# Shaping a minibinder for UPF0342 protein SZO_10960

The target, UPF0342 protein SZO_10960 from Streptococcus equi subsp. zooepidemicus: MSQDIYDYANKLERAVRALPEYRKALEAREEIKADEAASQLFDEFVAVQEKLQGLMQTGQLPTETEQADIQALSQKIEANDLLKGYFNAQQALSIYVNDIERIVFAPLKDLAK

The starting design, a 74-residue minibinder: SAEPYIRLLRAFMAPRVPKPLILYVAGVALVEAESEAQREETMRLVREYFADDPGAEEELRRHYERLSEAKRRR

A model of the two together, with the target as the first chain:
């Protein structure tokens, strides 16, 4: 009986991997890895995310210099087809992931009523 | 200007970005907004991504209040 819930979870994992949106996201990530300029830009995006995490934890706004860096990054991303393709694919995939999360957590939300 | 943060929010709407970080960036966009259109677009993105999460707007309000205070000291 308890094995059934994990069998369903494994089937769900395979279903997610079978989504065209997942395959597009995976292909987009591989294209970025194969391109030196796109890889560098992706690393800059990750670094900005980490900086913002720190600012969030201390309740701080970005400084003028940090805002300029974010503005420059946003412009570079908008000019890079590989990065735009990846973020577009991720946004399409997130619709499914958010819906699945809502369904899975509904029993827990019911307990908190 | 809120534009860099609004653009970043669209990129951050991905499965791996922690939801509190998305709400922090939305809070920055609200503090740095220079027009009602920027505020409205920020809130549209938040409501679209956090549909059925009633705690999200309260968490955004907490970020906004802290960040507004930080801006006044700047």
């Amino acid at each position: 009986m308890s094995q059934d819930i994990y069998d369903y979870a494994n089937k769900l994992e395979r279903a997610v991997r079978a989504l065209p949106e997942y395959r597009k996201a995976l292909e987009a990530r591989e294209e970025i890895k194969a391109d030196e300029a796109a890889s560098q830009l992706f690393d800059e995006f990750v670094a900005v995310q980490e900086k913002l995490q720190g600012l969030m934890q201390t309740g701080q706004l970005p400084t003028e210099t940090e805002q300029a860096d974010i503005q420059a990054l946003s412009q570079k991303i908008e000019a890079n087809d590989l990065l735009k393709g990846y973020f577009n694919a991720q946004q399409a995939l997130s619709i499914y992931v958010n819906d699945i999360e809502r369904i899975v957590f509904a029993p827990l939300k019911d307990l908190a009523k | 200007s809120a534009e860099p943060y609004i653009r970043l929010l669209r990129a951050f709407m991905a499965p791996r970005v922690p939801k509190p970080l998305i709400l922090y960036v939305a809070g920055v966009a609200l503090v740095e907004a220079e027009s009602e259109a920027q505020r409205e677009e920020t809130m549209r993105l938040v409501r679209e991504y956090f549909a059925d999460d009633p705690g999200a707007e309260e968490e955004l309000r907490r970020h906004y209040e802290r960040l507004s205070e930080a801006k006044r000291r700047r």

The site is mostly helical. Binder helix 1 lies across target F45 and F87, while helix 2 covers target L52, L55 and M56 and a loop carrying L61 and P62. Binder helix 4 also meets that loop. Target E78, E101 and R102 add charge to the site.

All structures and binding outcomes here are computed, not measured. Each step is compared with the working design, the best so far.

## Step 1: S1Y, F12V, A14S

Do S1Y, F12V and A14S strengthen the binder's predicted hold? No, modelled binding stays roughly level, so they are dropped. Binder V12 keeps target F45 but cannot reach Q49. Binder Y1 hydrogen-bonds to target Q71 and binder S14 meets target Q90, gains that may offset the loss.

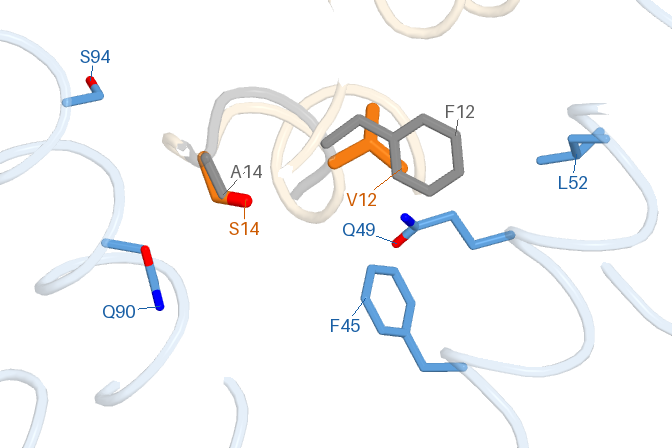
F12V and A14S beside target F45, Q49 and Q90, with old side chains gray, new ones orange and target residues blue. In every panel, a dashed line is a polar contact in that particular model; the text follows the consensus of the predictions, so the two can differ.

## Step 2: P20L, R66N

Would I regret ordering P20L and R66N? Not really; predicted binding is about unchanged, and the working design stays. Leucine touches target M56 as proline does. The shorter binder N66 leaves target G59, suggesting that this loop contact contributes little.

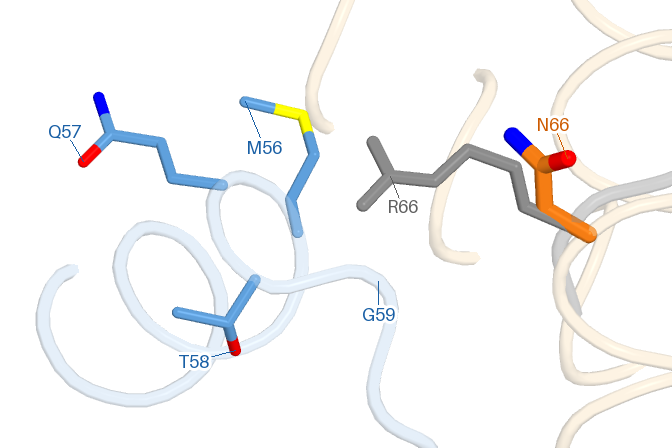
R66N near target M56 and G59.

## Step 3: Y24V, R74L

Could Y24V and R74L boost predicted affinity? No, computed binding falls sharply, and both are discarded. In the working design, binder Y24 spans target L52, L55 and M56, and binder Y24 and R74 hydrogen-bond to the target backbone at Q60 and P62, respectively. Neither new side chain can form such bonds, a plausible cause, although the variant cannot be placed reliably.

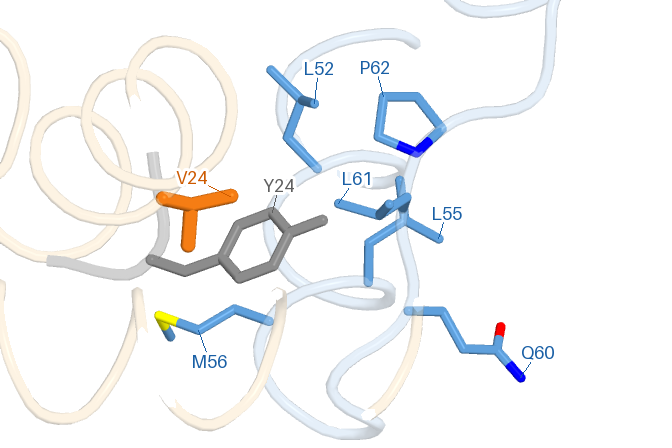
Y24V near target L52, L55, M56 and Q60.

## Step 4: F12V, P20F, K71F

Do F12V, P20F and K71F tighten the modelled grip? No, predicted binding is much weaker, and none is kept. Binder V12 trades target Q49 for F87, binder F20 adds target Q53, and binder F71 stays on target L61, which binder V31 leaves. Since step 1 tolerates F12V, the new rings may be disturbing the fit.

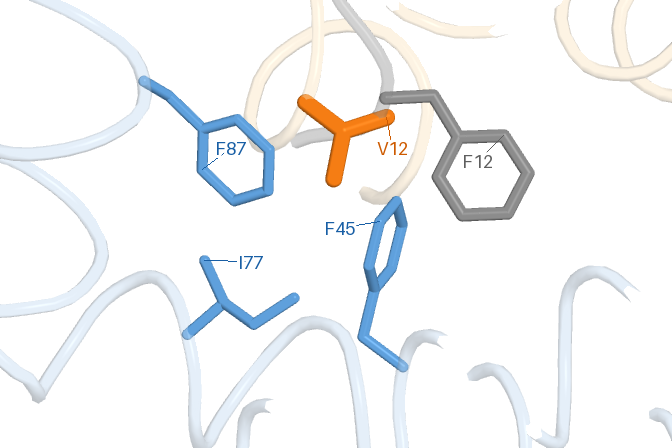
F12V near target F45, I77 and F87, with the old binder superimposed on the new pose.

## Step 5: R7H, K19L

Are R7H and K19L mutations I'd regret ordering? Not really; expected binding is similar, so nothing is carried forward. Salt bridges to target E78 and E101 give way to a histidine hydrogen bond with target S74 and a leucine contact with E101. Neither bridge seems essential here.

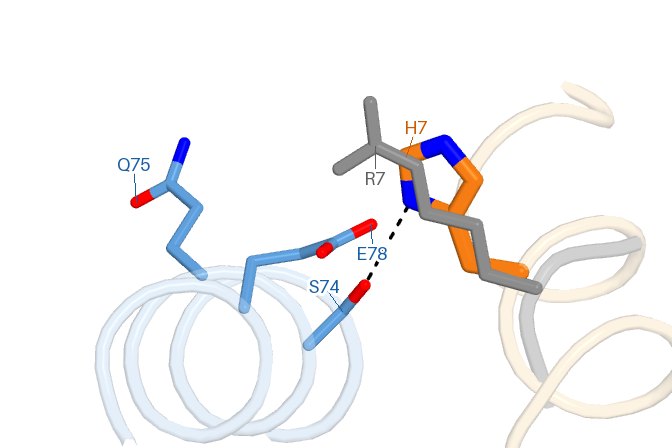
R7H beside target S74, Q75 and E78.

## Step 6: V28Q, Y49S

Could V28Q and Y49S raise computed affinity? No, they are predicted to reduce it greatly and are dropped. Binder V28 sits against target L61 and P62, which glutamine only grazes, and binder Y5 loses target P62 and Q67. Binder Y49 has only a faint contact to lose, so polarity against the nonpolar loop residues is the likelier cause.

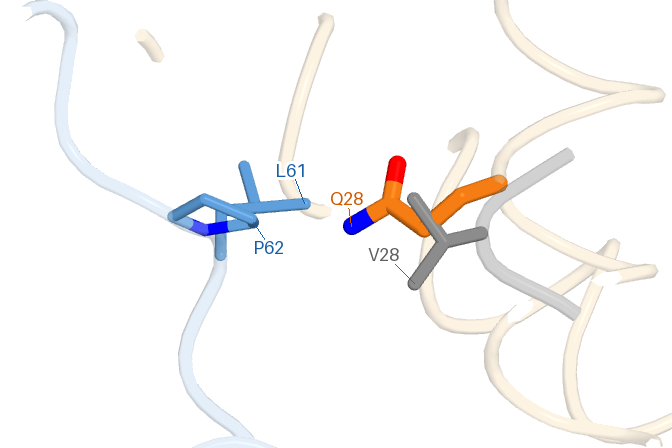
V28Q beside target L61 and P62.

## Step 7: P18D, V28W

Do P18D and V28W strengthen predicted binding? No, it gets far weaker, and both are discarded. No dependable bound structure emerges. Tryptophan may be too large for valine's place against target L61 and P62, but replacing binder P18, which only skims target Q53, could also alter the binder's loop.

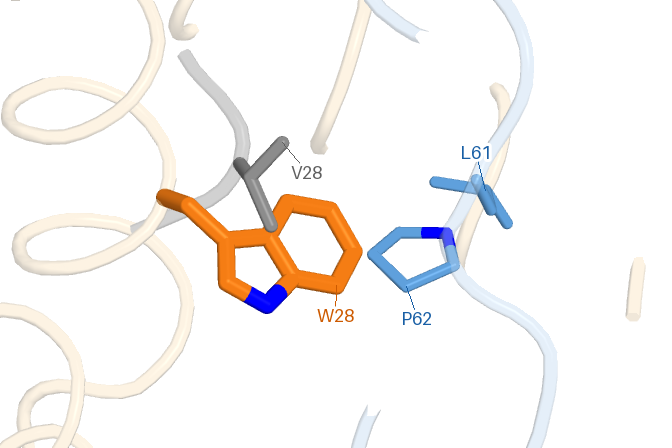
V28W beside target L61 and P62.

## Step 8: A11K, Y49H

Would I regret ordering A11K and Y49H? No, predicted binding improves, and both enter the working design. Binder K11 keeps alanine's contacts with target F45 and F87, extends to I77 and forms a salt bridge with E78. Binder H49 makes no lasting contact, so lysine's reach is a plausible explanation, though the pair is not separated.

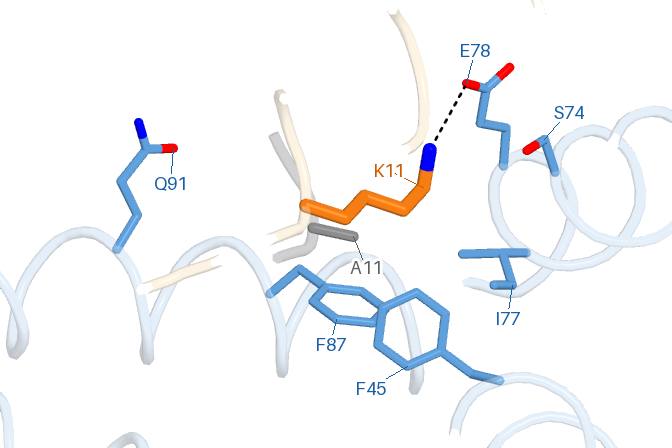
A11K among target F45, I77, E78 and F87.

## Step 9: K11F, A37E

Could K11F and A37E boost modelled affinity? No, binding is expected to decline, so neither is kept. Binder F11 retains the hydrophobic contacts and adds target S74, but gives up the salt bridge to target E78. Binder position 37 stays off the interface. The lost bridge or an indirect effect of A37E could be responsible.

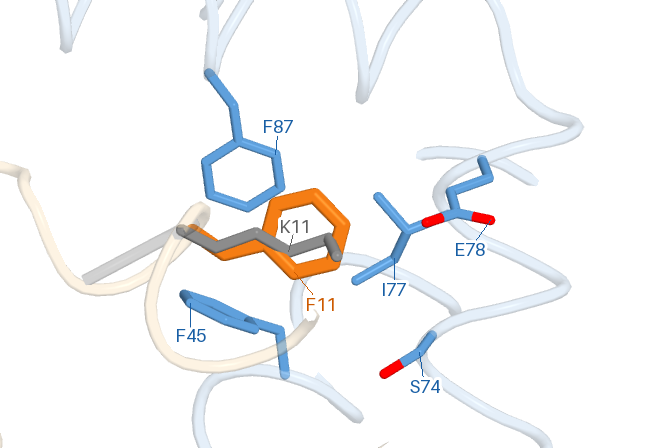
K11F among target F45, S74, E78 and F87.

## Step 10: R7T, P20V

Do R7T and P20V strengthen the predicted hold? No, computed binding weakens, and the working design stands. The new residues still touch target S74 and M56, respectively. However, target E78 loses its salt bridges to both binder R7 and K11, which may explain the decline.

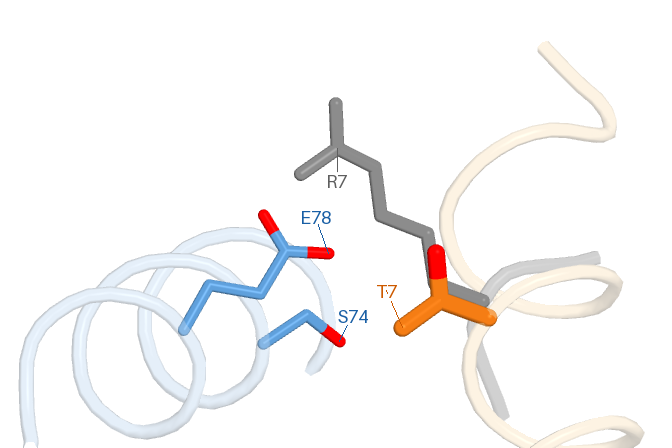
R7T beside target S74 and E78.

## Step 11: K11F, P15A

Is K11F with P15A an order I'd regret? No, modelled binding improves, and both are carried forward. Binder F11 lies against target F45, S74, I77, E78 and F87, without lysine's salt bridge. Binder position 15 switches from target V97 to F87, and binder R16 gains target S94. Step 9 shares K11F, so the companion mutation appears to matter: removing proline may let the end of helix 1 settle better.

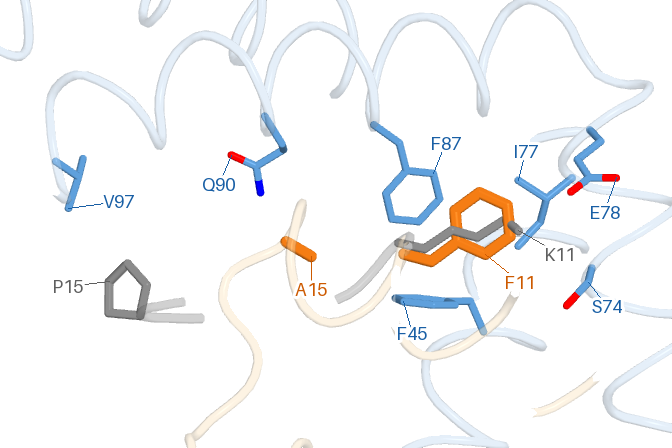
K11F and P15A near target F45, E78, F87 and V97.

## Step 12: P4A, F11L, A15V

Could P4A, F11L and A15V raise predicted affinity? Yes, slightly, and all three join the working design. Binder A4 keeps target Q71, while binder L11 keeps target F45, I77 and F87 but leaves S74 and E78. Binder V15 adds target F45 and Q90. That fuller packing may help, though no mutation is tested alone.

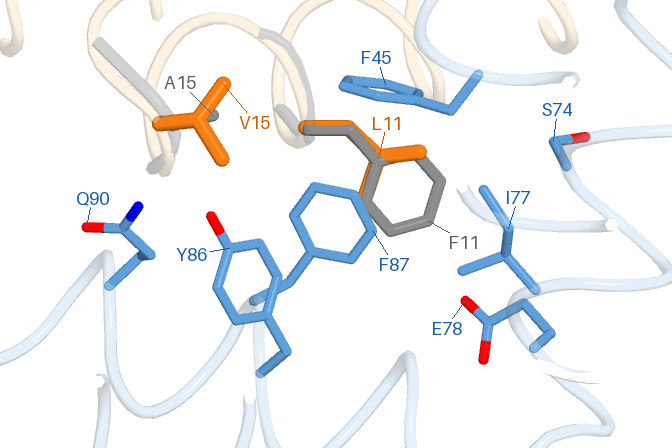
F11L and A15V near target F45, I77, F87 and Q90.

## Step 13: P20S, D52S

Do P20S and D52S tighten the computed grip? No, predicted binding stays roughly where it was, and neither is adopted. Binder S20 still meets target M56. The uncharged binder S52 touches target R102 without the salt bridge and loses the backbone hydrogen bond to target K109, so both bonds appear dispensable.

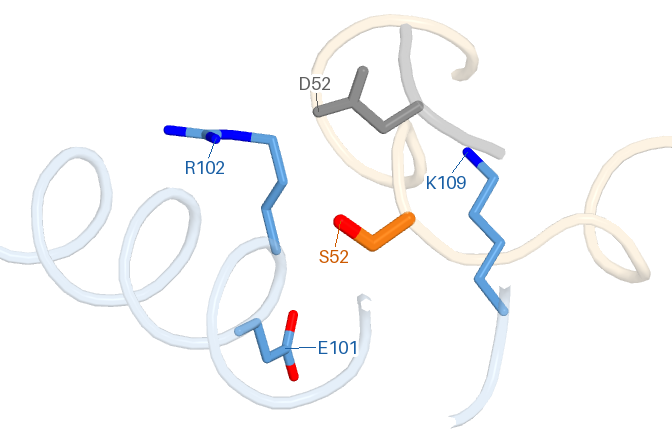
D52S near target E101, R102 and K109.

## Step 14: A4V, S68A

Would I regret ordering A4V and S68A? Not really; expected binding hardly moves, and the working design stays. Binder V4 adds target Q67 and I70 to its Q71 contact, while binder position 68 remains off the interface. Losses elsewhere, including binder L11 against target I77, may cancel the gain.

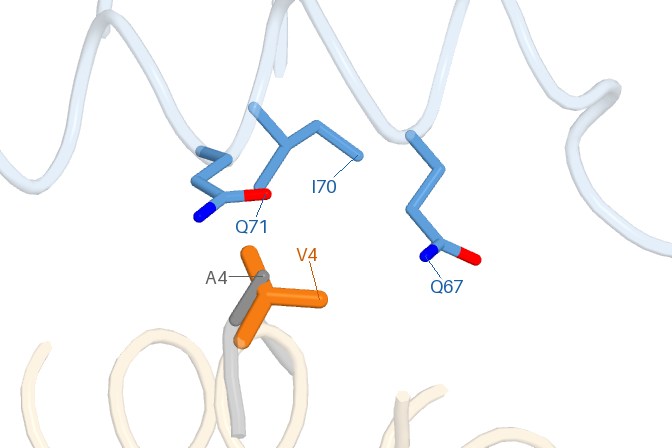
A4V beside target Q67, I70 and Q71.

## Step 15: P20M, V31M

Could P20M and V31M boost expected affinity? No, modelled binding stays about level, so both are left out. The methionines touch target M56 and L61, respectively, just as the shorter residues do. Their extra length finds no new partner.

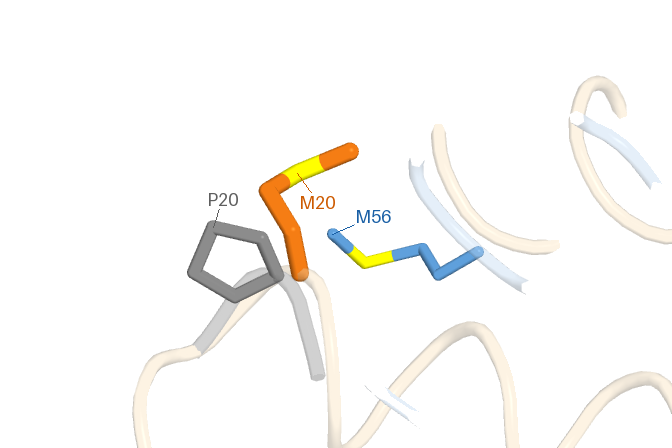
P20M beside target M56.

## Step 16: A14G, R16L

Do A14G and R16L strengthen the modelled hold? No, predicted binding gets weaker, and both are dropped. Binder R16 touches target S94 and V97, hydrogen-bonds to N98 and pairs with E101's charge, whereas leucine keeps only S94. That loss may be the cause. Binder G14 swaps packing against target Q91 for a backbone hydrogen bond, but glycine could also loosen the helix.

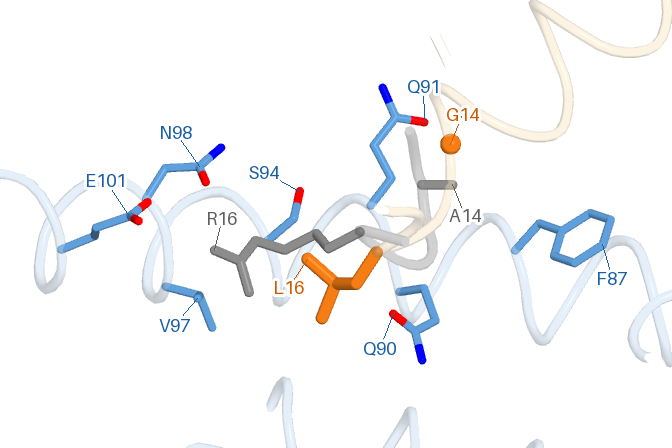
A14G and R16L near target Q91, S94, N98 and E101.

## Step 17: L11Y, V28L

Are L11Y and V28L mutations I'd regret ordering? Not really; computed binding is much the same, and neither is kept. Binder Y11 retains target F45, I77 and F87 and adds a hydrogen bond to E78. Binder L28 holds target P62 but loses L61, so the effects may balance.

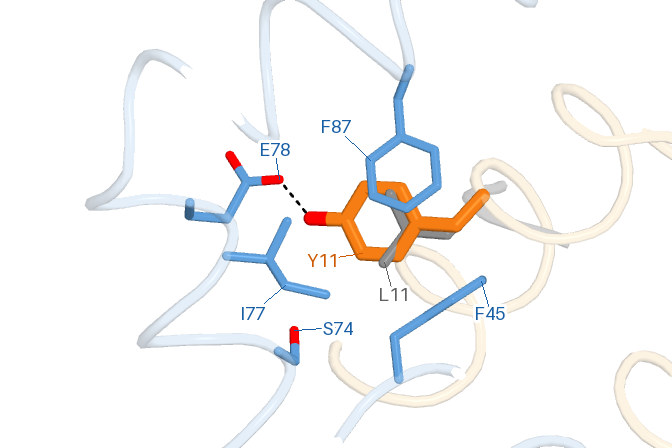
L11Y among target F45, I77, E78 and F87.

## Step 18: L8I, L11A

Could L8I and L11A raise modelled affinity? No, binding is predicted to stay about level, and the working design stands. Binder L8 rests on target V48 and I70, whereas isoleucine makes only glancing contacts. Binder A11 loses target I77 but retains F45 and F87, which may be enough.

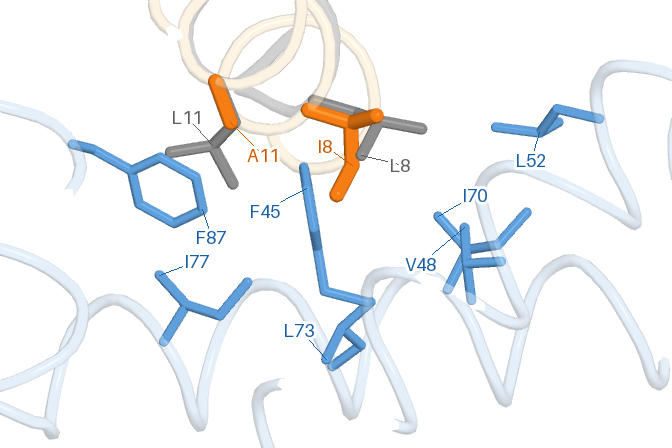
L8I and L11A near target F45, V48, I70, I77 and F87.

## The final design

The best design comes from step 12 and is predicted to bind far better than the start. Its net mutations are P4A, A11L, P15V and Y49H.

Final sequence: SAEAYIRLLRLFMAVRVPKPLILYVAGVALVEAESEAQREETMRLVREHFADDPGAEEELRRHYERLSEAKRRR

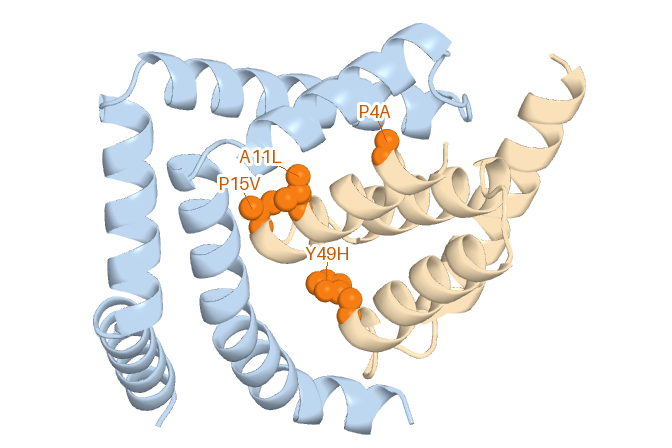
The final complex, with the target pale blue, the binder pale orange and side chains that differ from the start as orange spheres.

## What this target wants

The predictions favor nonpolar cover over target F45 and F87, supplied by binder positions 11, 12 and 15. Alanine or valine in place of proline at 15 accompanies gains. Position 11 accepts leucine, tyrosine or alanine in the combinations tried, so bulk there seems optional.

On binder helix 2, they favor keeping Y24, with its ring against target L52, L55 and M56 and its bond to the Q60 backbone, and a modest aliphatic residue at binder position 28 against target L61 and P62. Arginine at binder position 16 appears to suit target N98 and E101, while the charges of binder K19, D52 and R66 seem to matter less.

Changes to avoid, each seen only alongside other mutations, are shrinking binder Y24, putting a polar or very large residue at 28, and replacing R16 with leucine. Extra bulk at binder positions 20 and 31 brings no predicted benefit, and phenylalanines at both 20 and 71 accompany a large predicted loss.